# Designing a minibinder against YycF

The target is the transcriptional regulatory protein YycF from Rhodobacterales.

Target sequence: MDRSYILLVEDEDNIALALEILLKRAGYEVHRIKTGAQALPNIRARRPALVLLDVTLPEASGYDICQQLHMDEDFSGIPVLLMTARATPVERRKALALGADAVLTKPFEIEDLLAEVTRLAPLHAPQATLQDQEAVRGN

Starting binder sequence: QEEEESVEEERRILERMAARFGRKYSDDPRALFALQLLKQAAKAVGSPELYEVARRLYRKFEKRLEEAQ

Predicted structure:
Amino acid sequence: MDRSYILLVEDEDNIALALEILLKRAGYEVHRIKTGAQALPNIRARRPALVLLDVTLPEASGYDICQQLHMDEDFSGIPVLLMTARATPVERRKALALGADAVLTKPFEIEDLLAEVTRLAPLHAPQATLQDQEAVRGN
Amino acid sequence: QEEEESVEEERRILERMAARFGRKYSDDPRALFALQLLKQAAKAVGSPELYEVARRLYRKFEKRLEEAQ
């Protein structure tokens, strides 16, 4: 239903603010939360097309949240994109094993973020969706 | 059009962000990433002036961090 809705879990205000604007300019609706504790309640309240999740959060690990989403069938099919300061081969394998659909190492270029976001949460159906026949919520 | 009003509000928000960096974030290692995103956001909202401010701040912080090492 909500192809454009992204939940952003990021505690640093300036990074979050810039990401919100960049993603909005790419056509997405972004809801930002600062803490991992609010992630699952927010996802239950309004199911996102993508969770953009910082690994390092106050009082929480993004890996744990990612694992919780992966293990719960109620959240099946929600893509998770992890943002991390470190992406050693071990850490990348850990992230993928916990159910992440992609991992980006900070600092990243916005083009790399948008490539993953549009791949994981396409705004337009891959078939030849005509603008005069907007069957999806392209609004 | 509502999009034009939204973009203008976004420019104002980003200008305030840039002003804070000019005063505050000299030692935060996340400052360069935030400034990189600010530069890209300035381009997305169509503000060449803000893009140049963000670019200059980025170079200033980059040089400062290199000299501190």

All structures and outcomes here are computed predictions, and none has been checked by experiment.

## 1. What does R30→T do to the starting binder?

Prediction: The replacement is computed to be unfavorable. On the binder's second helix, R30 forms a salt bridge with target D11 and rests against E12 and I15. The short, neutral threonine keeps only E12, which may account for the loss here. The starting design remains the template, the best design so far.

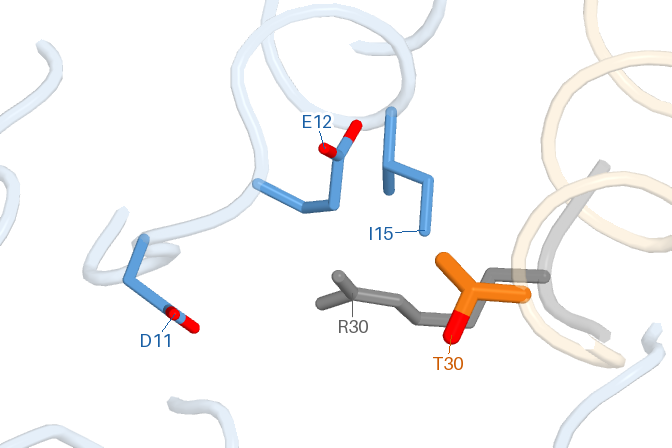
R30→T beside target D11, E12 and I15, with the old side chain in gray, the new one in orange and target residues in blue. The close-ups each come from a single predicted structure, whose polar contacts are dashed; the text counts only contacts that most of the models share.

## 2. How do E3→M and R30→I fare together?

Prediction: Predicted affinity is much lower. On the first helix, methionine gives up E3's salt bridge to target R25 and finds no lasting partner. I30 touches target I15 but cannot pair with D11, and binder E10 loses its bridge to target K24. Neither replacement can be blamed alone, and both are dropped.

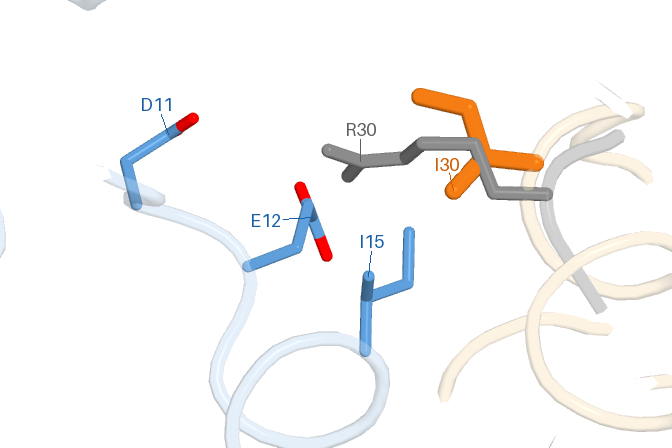
R30→I with target D11, E12 and I15.

## 3. What happens with E10→I?

Prediction: This mutant is expected to be a stronger binder. E10, on the first helix, lies against target I21 and forms salt bridges with K24 and R25. Isoleucine keeps only the I21 contact, and probably suits that nonpolar neighbor better. Binder E9 also gains contact with I21, and binder Y25 hydrogen-bonds to target E12, although a few other contacts lapse. The mutant becomes the template.

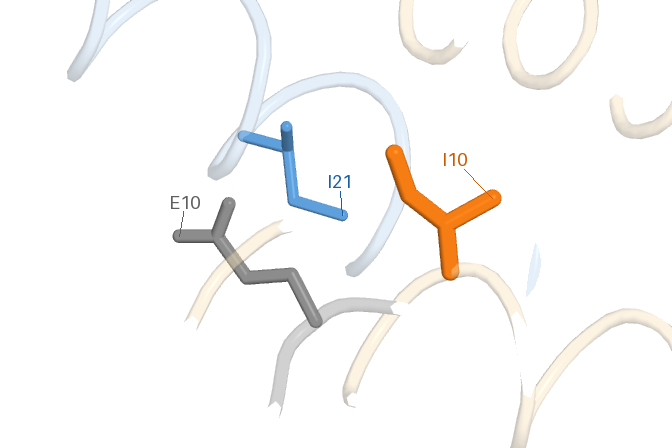
E10→I at target I21, with the old binder laid onto the new pose.

## 4. What is the effect of L37→A with L38→F?

Prediction: The pair is predicted to weaken binding greatly. L37, on the second helix, sits against target A18, L19 and L22, whereas alanine only grazes the target. F38 extends leucine's contact with A18 to N14 and L17. A hollow left at position 37 is a plausible cause, though this mutant cannot separate the two effects. The template stays.

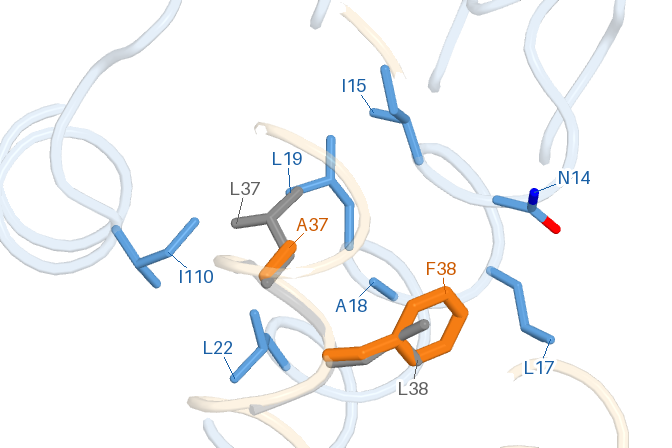
L37→A and L38→F among target N14, I15, L17, A18, L19, L22 and I110.

## 5. How does the binder respond to A34→I and Q36→R?

Prediction: The result is a predicted loss. I34 adds target E12 to alanine's contacts with N14 and I15. R36 exchanges glutamine's hydrogen bond to the target F108 backbone for a salt bridge with E109. Crowding at 34 or the missing backbone bond could be responsible, and neither replacement is kept.

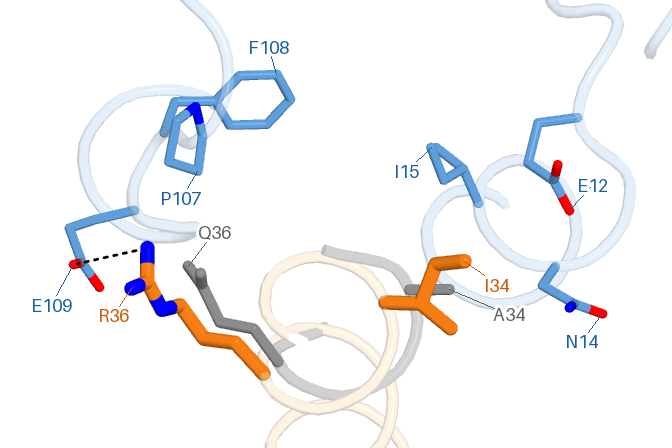
A34→I and Q36→R with target E12, N14, I15, P107, F108 and E109.

## 6. Does S6→D make a difference?

Prediction: Predicted affinity is about the same. S6, on the first helix, only brushes target I21. Aspartate rests against it and forms salt bridges with K24 and R25. Such pairings may barely repay the cost of taking charges out of water. The template keeps serine.

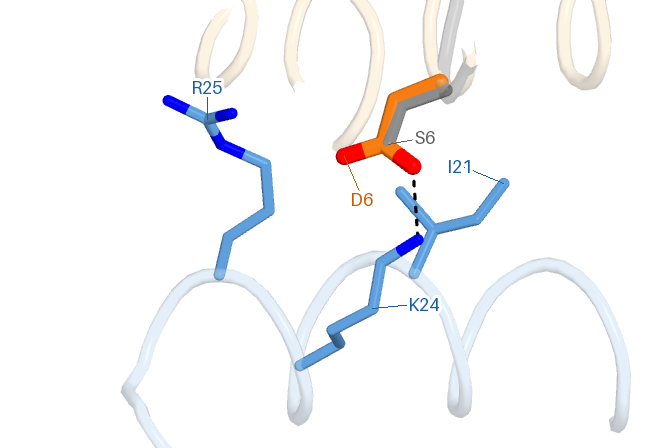
S6→D near target I21, K24 and R25.

## 7. What does R30→T do in the template carrying I10?

Prediction: This time it is computed to be roughly neutral. Threonine again loses target D11 and I15 while keeping E12. Meanwhile, binder S6 and A41 settle against target I21, perhaps compensating. The value of R30 seems to depend on the rest of the interface. The template is unchanged.

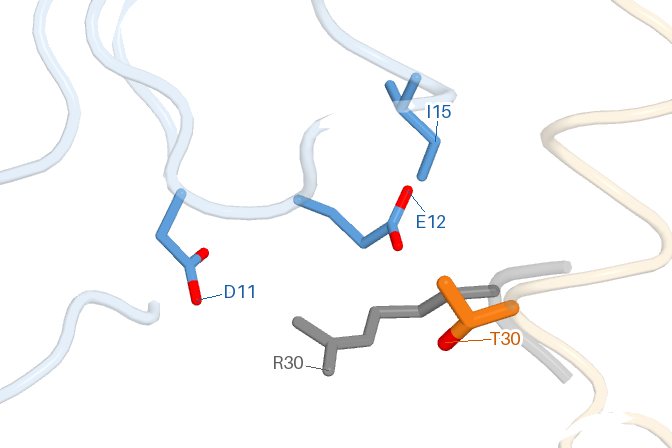
R30→T with target D11, E12 and I15.

## 8. What follows from R30→F plus F33→H?

Prediction: A much weaker binder is expected. F30 loses the salt bridge to target D11 and makes only glancing contact with I15 and K106. H33 touches the same target residues as F33: I15, K106, P107 and F108. Histidine's smaller, more polar ring may suit this largely nonpolar site poorly, but its effect is not isolated. Both replacements are discarded.

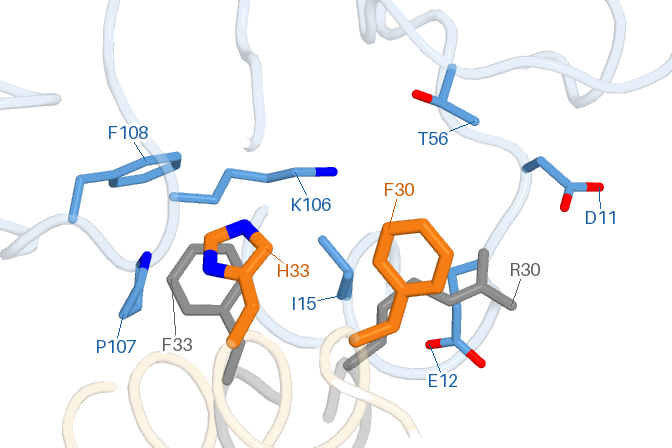
R30→F and F33→H amid target D11, E12, I15, T56, K106, P107 and F108.

## 9. What about S6→W?

Prediction: Little change in binding is predicted. Tryptophan spreads over target I21, K24 and R25, far beyond serine's reach. However, binder E9 loses I21 and binder V45 loses R25, so the ring may merely substitute for existing contacts. It is not carried forward.

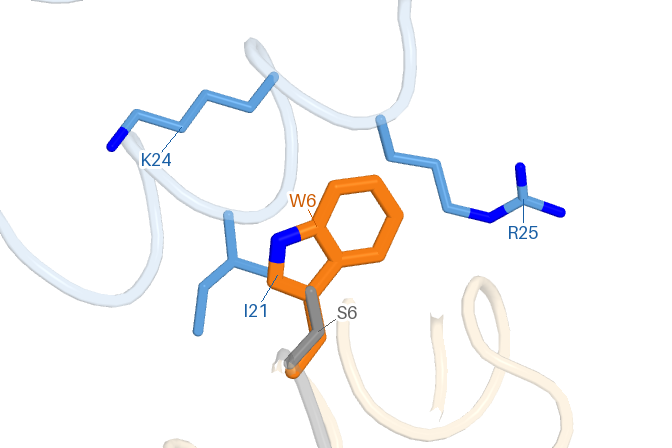
S6→W against target I21, K24 and R25.

## 10. How does F33→Y affect binding?

Prediction: The predicted loss is large. Tyrosine keeps phenylalanine's contacts with target I15, K106 and P107 but loses F108. The only chemical difference is a hydroxyl, which suggests that this site has little room or no good partner for a polar tip. F33 stays.

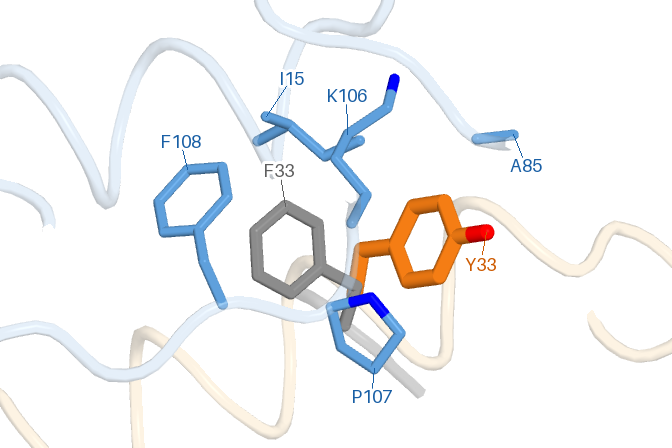
F33→Y with target I15, A85, K106, P107 and F108.

## 11. What comes of E3→Y?

Prediction: The mutant is expected to bind about as well as the template. Near the binder's N-terminus, tyrosine lies against target R25 in place of glutamate's salt bridge. Arginine can pair with an aromatic ring or an acid, so the exchange may be an even one. E3 is retained.

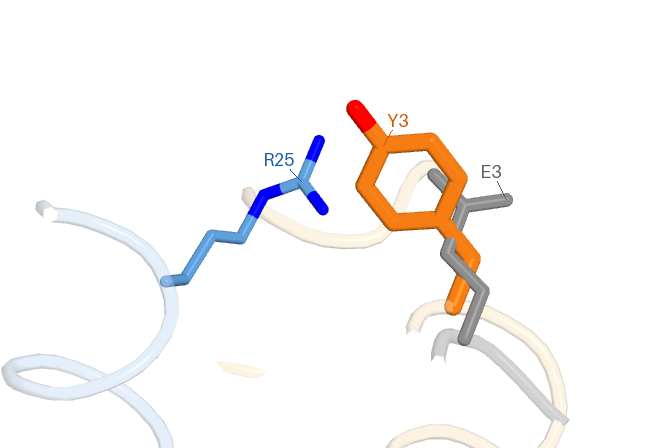
E3→Y beside target R25.

## 12. Does A44→V alter the outcome?

Prediction: Computed affinity hardly moves. This second-helix position keeps its backbone hydrogen bond to target R25, and valine adds side-chain contact with L22 and R25. The extra bulk appears to be tolerated without benefit, so the template keeps alanine.

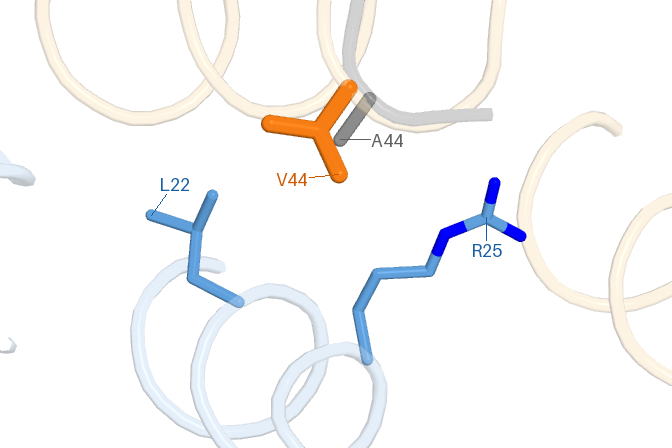
A44→V next to target L22 and R25.

## 13. How do M17→Q and A41→I act together?

Prediction: They are computed to be strongly unfavorable. Binder Q17 hydrogen-bonds to target N14, where methionine simply rested. I41 adds target A18 to alanine's contact with L22, but binder L37 loses L22, and binder Y25 loses its hydrogen bonds to E12 and N14. Isoleucine may be wedging the helices apart, although glutamine could also contribute. Neither is adopted.

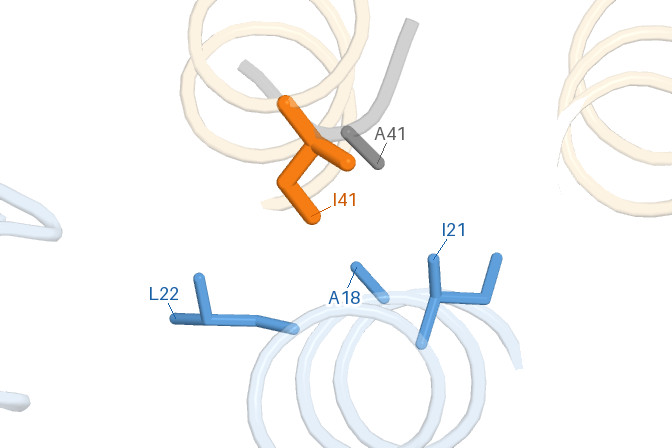
A41→I with target A18, I21 and L22.

## 14. What does L37→E do?

Prediction: Predicted affinity falls sharply. The mutant cannot be placed reliably on the target, so its contacts are unknown. Leucine covers target A18, L19 and L22, and burying a charge against this nonpolar patch would probably be costly. L37 stays.

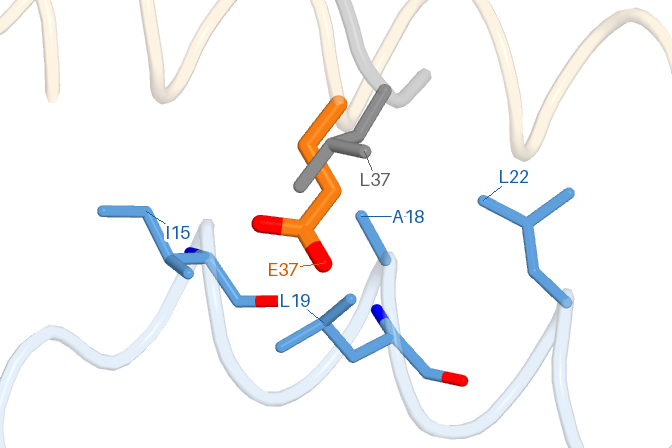
L37→E near target I15, A18, L19 and L22, with the mutant laid onto the template's pose.

## 15. What happens when F33→Y is paired with A34→N?

Prediction: This combination is predicted to weaken binding markedly. Y33 touches all of phenylalanine's target partners, this time including F108, and N34 keeps alanine's contacts with target N14 and I15. These contacts do not explain the loss. Tyrosine alone already carries a large predicted penalty, so asparagine's share is unclear. The template stands.

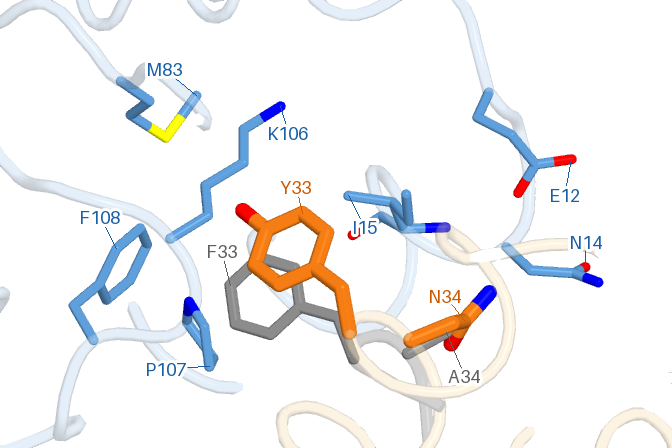
F33→Y and A34→N with target E12, N14, I15, M83, K106, P107 and F108.

## 16. How do S6→D and L38→F fare together?

Prediction: The pair gives a predicted gain and becomes the template. D6 forms a salt bridge with target R25, where serine only skimmed I21. F38 covers target N14, L17 and A18, while leucine reached just A18. Since S6→D alone changed little, the broader ring is the likelier source, though the two may cooperate. This also points to L37→A as the main liability in mutant 4.

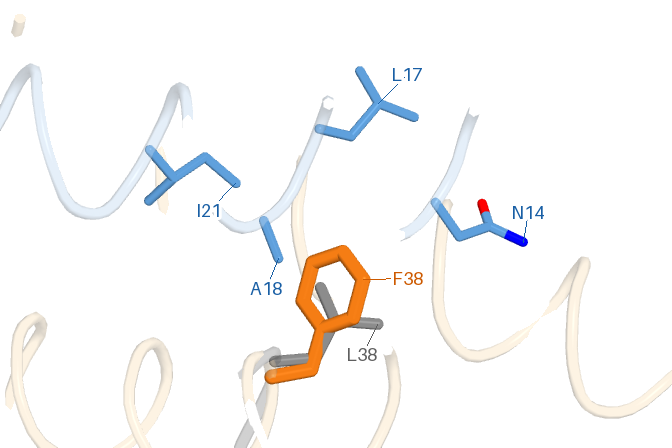
L38→F against target N14, L17, A18 and I21.

## What does this target want from a binder?

The best design carries S6→D, E10→I and L38→F, and is expected to be a much stronger binder than the starting one.

Final binder sequence: QEEEEDVEEIRRILERMAARFGRKYSDDPRALFALQLFKQAAKAVGSPELYEVARRLYRKFEKRLEEAQ

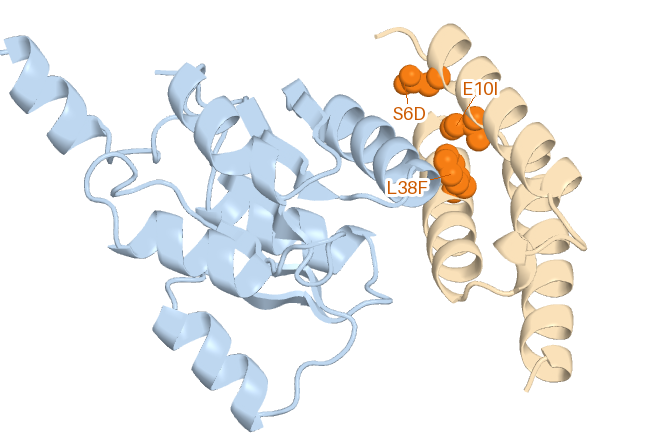
The final complex, with the target in pale blue, the binder in pale orange and side chains that differ from the start as orange spheres.

The predictions favor a nonpolar center on the binder's second helix: F33 against target I15 and the K106–F108 loop, L37 on A18, L19 and L22, and F38 across N14, L17 and A18. On the first helix, they favor isoleucine over glutamate at position 10, facing target I21.

Around that center, the best design keeps small residues at 34 and 41 and glutamine at 36 for the target F108 backbone, though the evidence comes only from paired replacements. R30 complements target D11, with a predicted benefit that depends on context. Binder positions 3, 6 and 44, near target R25, appear more permissive.

Above all, the predictions argue against a polar ring at 33 and against a charged, or probably a very small, side chain at 37. Extra bulk or salt bridges at the margins do not by themselves ensure higher predicted affinity.